Interviewer: What is the starting design, and how does it sit on its target?

Designer: It is a three-helix minibinder of 78 residues, modelled against a DUF3168 domain-containing protein from Micromonospora. The structures are computed, not measured, as is every judgment of whether a change strengthens, weakens or maintains binding.

Interviewer: The target sequence is: MFTLVSPAVLDDWKRLAARVRDTLAEAGLPVATENEPDYFAGVTVDVDPGDDEAGGVFVLWRPHRRLGNAVAESVTEQRIDDPVLRHFGAIAEAMRQAAWSILDSAGFTVADPNTDYRPLQLQVLAGPPE

The starting binder is: MEEKFEELAEKVYKKFVERMRYKKKKDSKEIKRDFADLLAFIVQRVLKDGEVNEDVIKAVLEELQEKLDEVLKEMEKE

Predicted structure:
């Protein structure tokens, strides 16, 4: 059964995510809106309502759609030796490190996700005091 | 190492399906794309380590994608 955090906790996470989006956008990164319907090249800040280790506020990077499509196709067709996968991973790691540095500089509490469900992502635990 | 990868992939699959069922409004094509994206992150990490046989990785990817297809077909009936 999928158990959700309380509405109060979820509201807190949505507010935190909004501050994360603002900070990353101020740094000049393309940032998806909360209700982005399609593939977005750049930063996505995900608010996961789960009351488990995969719930919380997370930051991930997606490359340009053409690269993203090539990566997804390689996985779907089990072409795991395709160099596009290593290139994808290198981009994601670089942008993860950049986002970490930016958020840390702005006073956010950032951590590695405590879950295998969120590879190459960041978790944001708290913002700076307002 | 193959056993660790298989366990990792199965845990990831279970969490993906759990959240997919909670979110009601994606069509099957979008769901399969989301899963492929997630698997790409997992595969990239495993390939970086270089300790898992590529045939094992391919077999696990195929198995999980087939399992997802079965779940999506069941959901379309409901």
């Amino acid at each position: 059964m999928f158990t959700l955090v309380s509405p109060a906790v979820l509201d807190d996470w949505k507010r935190l995510a909004a501050r994360v989006r603002d900070t990353l956008a101020e740094a000049g990164l393309p940032v998806a809106t909360e209700n982005e319907p399609d593939y977005f090249a750049g930063v996505t800040v995900d608010v996961d309502p789960g009351d488990d280790e995969a719930g919380g506020v997370f930051v991930l990077w997606r490359p340009h759609r053409r690269l993203g499509n090539a990566v997804a196709e390689s996985v779907t067709e089990q072409r795991i030796d395709d160099p596009v996968l290593r290139h994808f991973g290198a981009i994601a790691e670089a942008m993860r490190q950049a986002a970490w540095s930016i958020l840390d500089s702005a006073g956010f509490t950032v951590a590695d996700p405590n879950t295998d469900y969120r590879p190459l992502q960041l978790q944001v635990l708290a913002g700076p005091p307002e | 190492m193959e056993e660790k990868f298989e366990e990792l992939a199965e845990k990831v699959y279970k969490k993906f399906v759990e959240r997919m069922r909670y979110k009601k409004k994606k069509d099957s094509k979008e769901i399969k794309r989301d899963f492929a994206d997630l698997l790409a992150f997992i595969v990239q990490r495993v390939l970086k380590d270089g300790e898992v046989n590529e045939d094992v990785i391919k077999a696990v990817l195929e198995e999980l994608q087939e399992k997802l297809d079965e779940v999506l077909k069941e959901m379309e009936k409901e």

Which parts meet?

Designer: Binder helix 1 runs along target loops, reaching F2, Y117 and an acidic patch of D48, D52 and E53. Helix 2 lies against the target's helical residues A72, V75 and F88, and its loop residue P119. Helix 3 covers the target's Q78 and I80. Each mutant is built on the best design so far, the incumbent, and compared with it.

Interviewer: What does L61→V do in helix 3?

Designer: It is predicted to be tolerated, and the incumbent stays. Leucine only grazes the target's V75, Q78 and I80, and the shorter valine still brushes the first two, so there is probably little packing to lose.

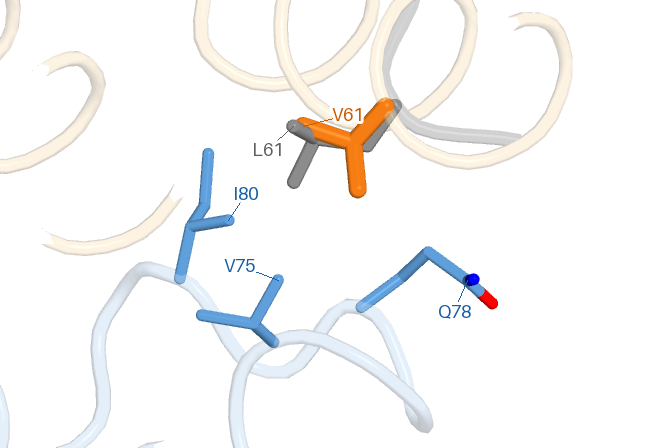
L61→V beside target V75, Q78 and I80, with the old side chain gray, the new one orange and target residues blue. Here and below, any dashes link polar atoms that lie close in one sampled model; the text follows the consensus of the predictions, so the two can differ.

Interviewer: And R19→E, in helix 1?

Designer: Predicted binding is far weaker, so arginine stays. It forms salt bridges with the target's D48 and D52 and rests against F2 and Y117. Glutamate gives up all of that and sets a negative charge near D48, while binder K15 loses its salt bridges too. Repulsion and lost packing probably both contribute.

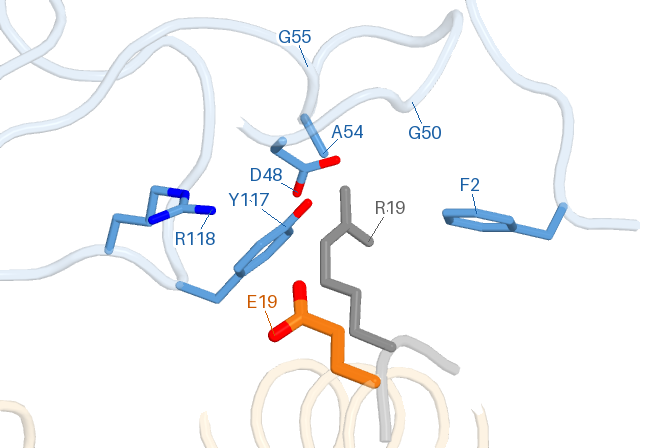
R19→E with target F2, D48, Y117 and R118.

Interviewer: How about K15→D, one turn away?

Designer: This charge reversal is predicted to be tolerated, though it is not adopted. Lysine pairs with the target's D52 and E53. Aspartate loses both bridges and sits near the like-charged D52, but still lies against target Y117. A salt bridge seen in a model need not contribute much, since water competes for exposed charges.

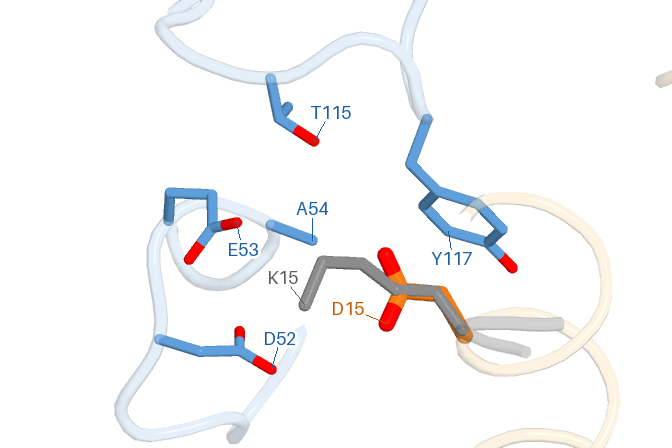
K15→D with target D52, E53, A54 and Y117.

Interviewer: What comes of V12→I?

Designer: Predicted binding is about the same, and valine remains. It touches the target's Y117, and the larger isoleucine reaches D116 as well, with no apparent benefit.

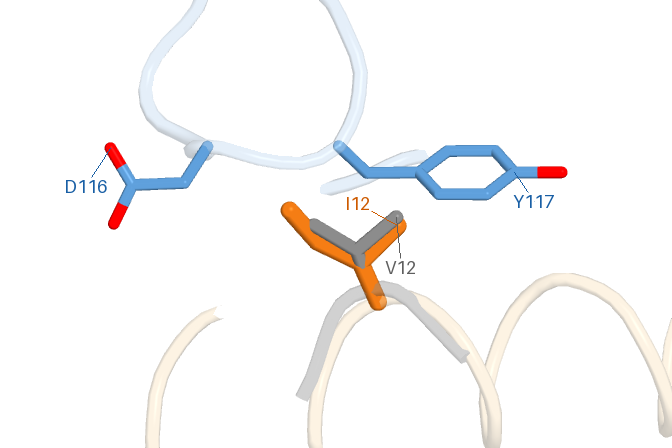
V12→I beside target D116 and Y117.

Interviewer: What about E18→M/R19→H?

Designer: The pair is predicted to be damaging and is set aside. Methionine keeps glutamate's contact with target F2 and removes a negative charge near D52. Histidine, shorter than arginine and mostly neutral, makes no salt bridges and only skims the target's D48 and Y117. Losing arginine is the likelier cause, though this mutant cannot separate the two.

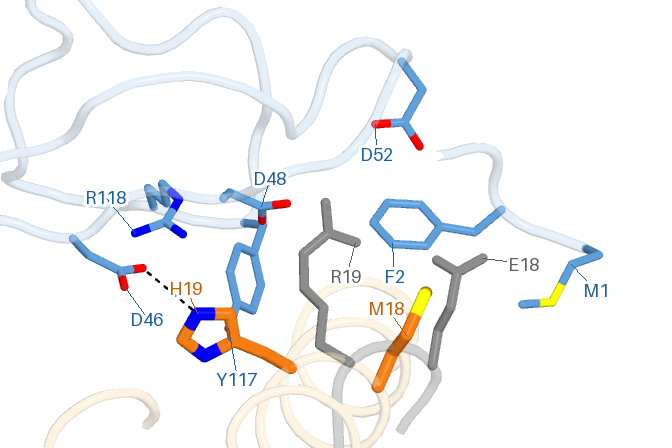
E18→M/R19→H with target F2, D48, D52 and Y117.

Interviewer: And R19→Y?

Designer: Predicted binding is much weaker, so the incumbent holds. Tyrosine hydrogen-bonds to the target's D46 and leans on D48, but arginine's salt bridges and its contacts with F2 and Y117 disappear. A large polar side chain seems a poor substitute for a long, positive one here.

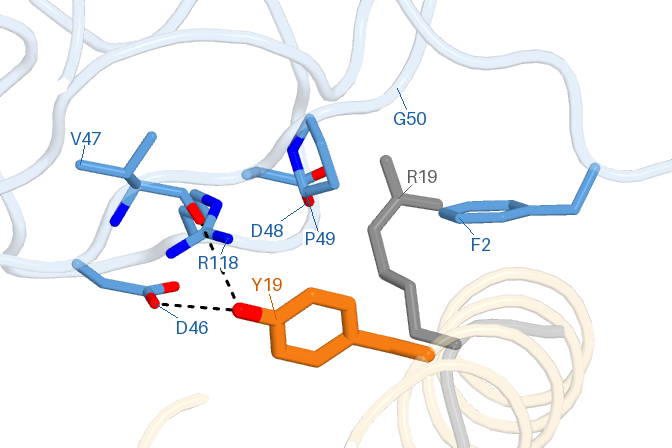
R19→Y with target F2, D46 and D48.

Interviewer: How does K15→F/Y22→N fare, both in helix 1?

Designer: It is predicted to be damaging, and neither replacement is kept. Phenylalanine loses lysine's salt bridges but still meets the target's A54 and Y117. Tyrosine 22 covers target F2, L4 and P49, whereas asparagine reaches only F2. Since position 15 accepts aspartate, I suspect the lost hydrophobic cover, although the bulky phenylalanine could contribute.

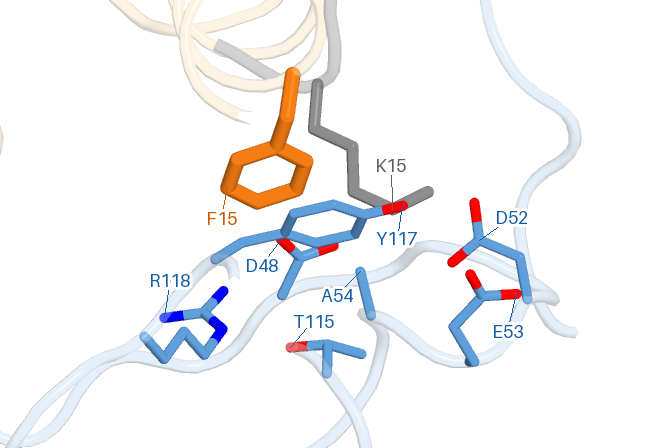
K15→F with target D52, E53, A54 and Y117.

Interviewer: What happens with V12→S?

Designer: Serine is predicted to be tolerated, without displacing the incumbent. Valine's packing against target Y117 gives way to faint contact with D116 and Y117. With both larger and smaller residues accepted, this position appears to contribute little.

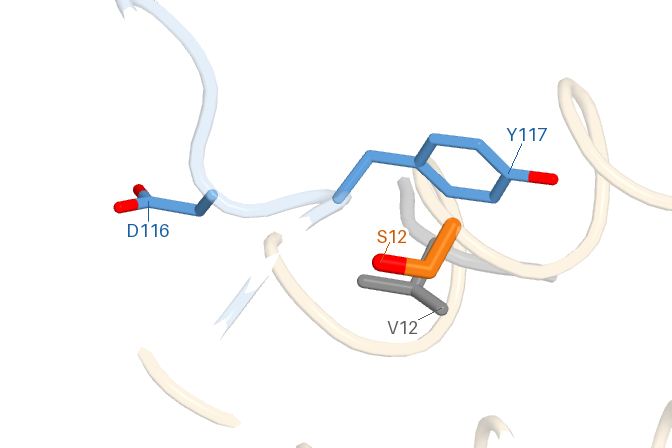
V12→S beside target D116 and Y117.

Interviewer: And R19→A/F41→Y, spanning helices 1 and 2?

Designer: Predicted binding is weaker, and the pair is dropped. Alanine has none of arginine's lasting contacts. At 41, tyrosine keeps phenylalanine's contacts with target F88 and L120, trades P119 for L60, and hydrogen-bonds to the backbone of target W61. The missing arginine could account for the decline, leaving tyrosine's own effect unknown.

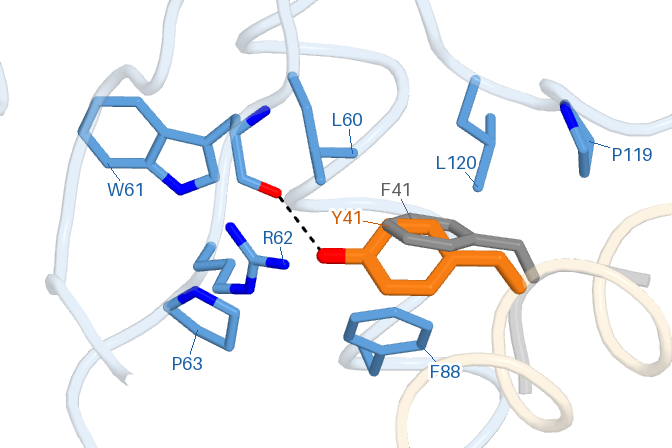
F41→Y with target L60, W61, F88, P119 and L120.

Interviewer: What does R45→H do in helix 2?

Designer: It is predicted to be tolerated, and arginine stays. Histidine settles against the target's P119, which arginine hardly reaches, but that closer fit brings no evident gain.

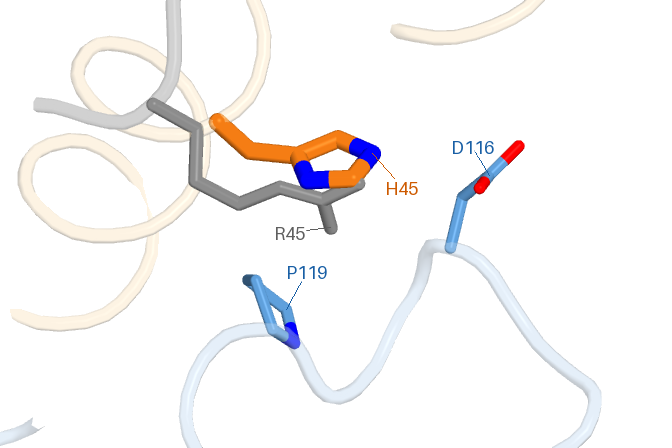
R45→H beside target D116 and P119.

Interviewer: What about F41→L/L47→V, in the same helix?

Designer: This mutant is predicted to be advantageous and becomes the incumbent. Leucine 41 keeps the contacts with target F88 and P119 while giving up L120, and valine 47 meets target I80 as leucine did. Binder F16 now rests on target Y117, and binder Q44 on target L85. Smaller hydrophobic side chains may let the helices seat better, but neither replacement can be credited alone.

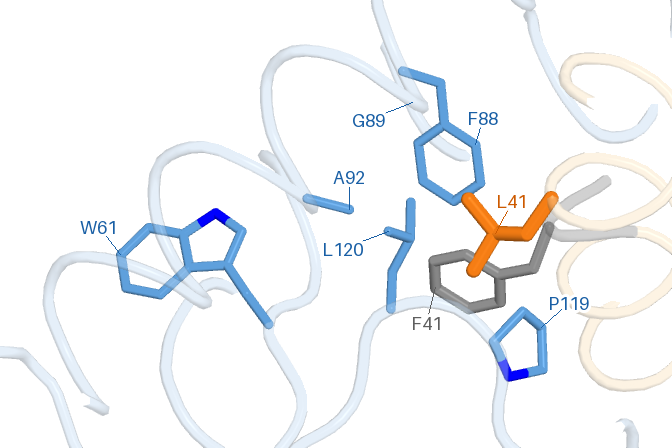
F41→L with target F88, P119 and L120.

Interviewer: How does L8→V/L38→A compare, in helices 1 and 2?

Designer: Predicted binding is weaker, so both leucines remain. Valine 8 still touches the target's D116. Alanine 38, however, loses leucine's packing against target Y117 and P119, and binder F16 also comes away from Y117. Uncovering those two rings is a plausible cause, though the replacements are not tested separately.

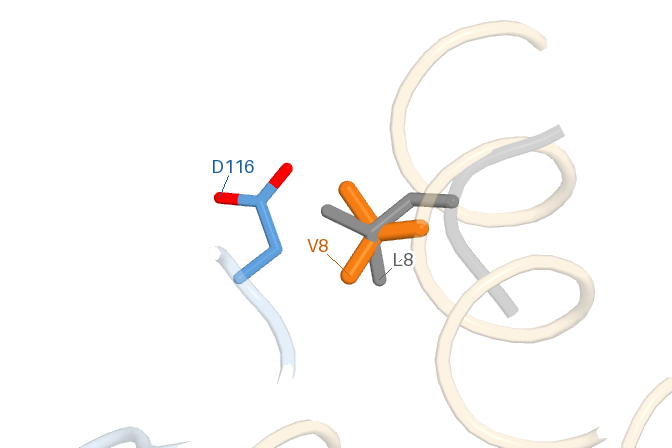
L8→V beside target D116.

Interviewer: And A36→K, in helix 2?

Designer: Predicted binding is stronger, and the lysine joins L41 and V47 in a new incumbent. It preserves alanine's contacts with the target's A72 and V75 and adds a hydrogen bond to T76. Binder R33 also gains a bond to the backbone of target G68. Lysine probably suits the spot because its hydrocarbon stem can cover nonpolar surface while its amino tip reaches a hydroxyl.

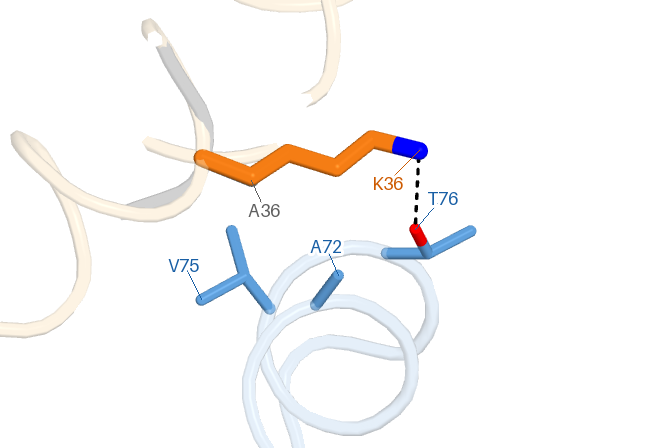
A36→K with target A72, V75 and T76.

Interviewer: What does R33→Y do, a turn earlier?

Designer: It is predicted to be damaging and is not kept. Arginine lies against the target's Y39 and G68, hydrogen-bonding to the G68 backbone and to N69. Tyrosine keeps the N69 bond but moves onto target R65 and A72. Losing the backbone bond and the Y39 contact may outweigh the removal of a positive charge near R65.

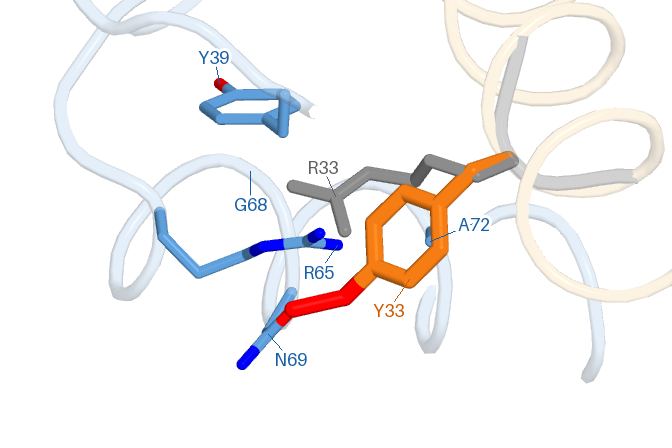
R33→Y with target Y39, R65, G68, N69 and A72.

Interviewer: How about K15→M?

Designer: Methionine is predicted to be tolerated, and the incumbent is unchanged. It matches lysine's packing against the target's E53, A54 and Y117 without forming salt bridges, further suggesting that this charge is dispensable.

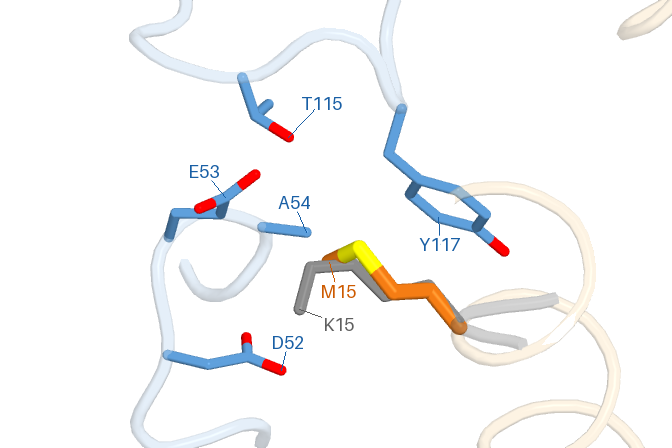
K15→M with target D52, E53, A54 and Y117.

Interviewer: And Q44→L, in helix 2?

Designer: Predicted binding is weaker, so glutamine stays. It fits against the target's L85 and G89, whereas leucine contacts L85 and R86. Binder R33 also loses its hold on target G68. The branched side chain may shift the helix, but the contacts give no firm explanation.

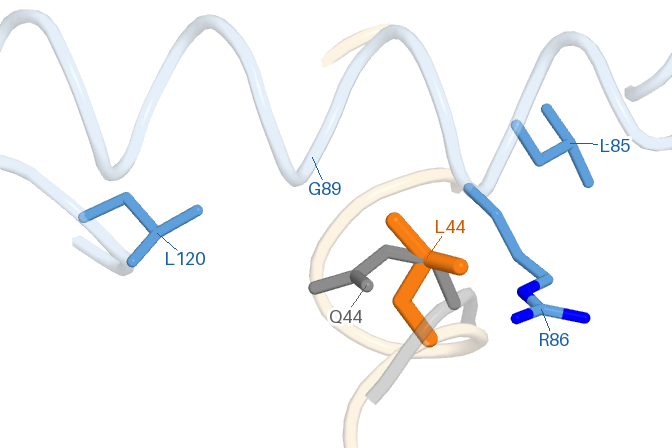
Q44→L with target L85, R86 and G89.

Interviewer: What comes of F16→L/E62→M, in helices 1 and 3?

Designer: The combination is predicted to be damaging and is discarded. Leucine still meets target Y117, as phenylalanine does, and methionine lies against target Q78, which glutamate only brushes. Yet binder V12, K15 and Y22 lose contact with target D116, E53 and P49, respectively. Helix 1 may sit less well, though either replacement could be responsible.

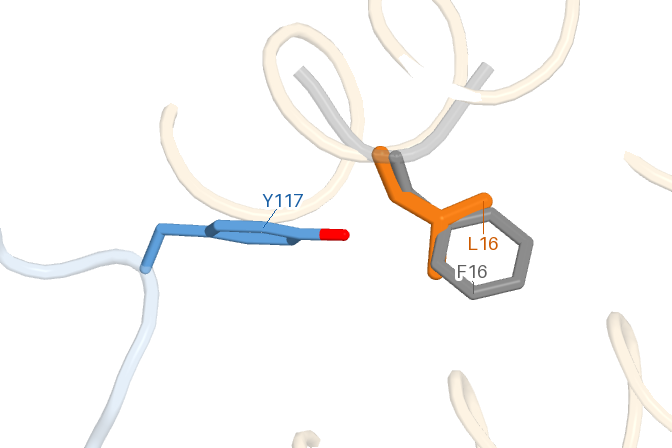
F16→L beside target Y117.

Interviewer: What about L8→M/K15→M?

Designer: Together they are predicted to be tolerated, and the incumbent stands. Methionine 8 touches target D116 just as leucine does, while methionine 15 again keeps lysine's packing without its salt bridges. Both positions seem to have some latitude.

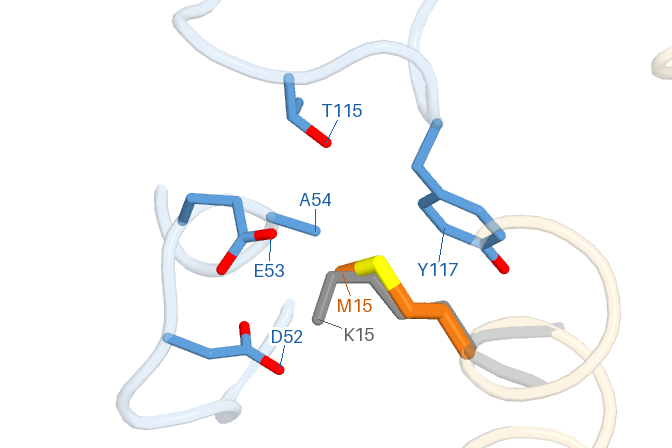
K15→M with target D52, E53, A54 and Y117.

Interviewer: Which design is best overall?

Designer: The one carrying A36→K/F41→L/L47→V. Its predicted binding is far stronger than that of the starting design, and its interface is modelled with confidence.

Its sequence is: MEEKFEELAEKVYKKFVERMRYKKKKDSKEIKRDFKDLLALIVQRVVKDGEVNEDVIKAVLEELQEKLDEVLKEMEKE

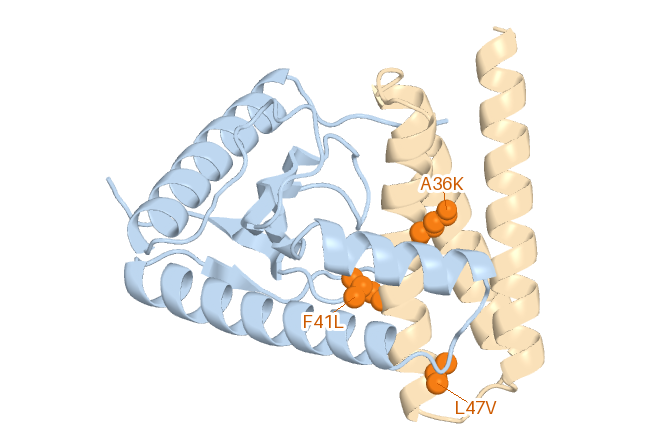
The final complex, with the target pale blue, the binder pale orange and the side chains that differ from the start as orange spheres.

Interviewer: So what does this target want from a binder?

Designer: Most clearly, the predictions favor arginine at binder position 19, pairing with target D48 and D52 while lying against F2 and Y117. Every mutant lacking it has weaker predicted binding. Along helix 2, they favor arginine at 33 for the target's G68 and N69, lysine at 36 for T76, and glutamine at 44 against L85 and G89. Leucine 41 and valine 47 are favored as a pair, facing target F88 and I80, respectively.

Evidence from double replacements also suggests keeping the binder's Y22 over target F2, L4 and P49, and its F16 and L38 against target Y117. Binder positions 8, 12, 15, 45 and 61 look more forgiving. The predictions argue against glutamate at 19, tyrosine at 19 or 33 and leucine at 44, and, less firmly, against shrinking the side chains at 16, 22 and 38.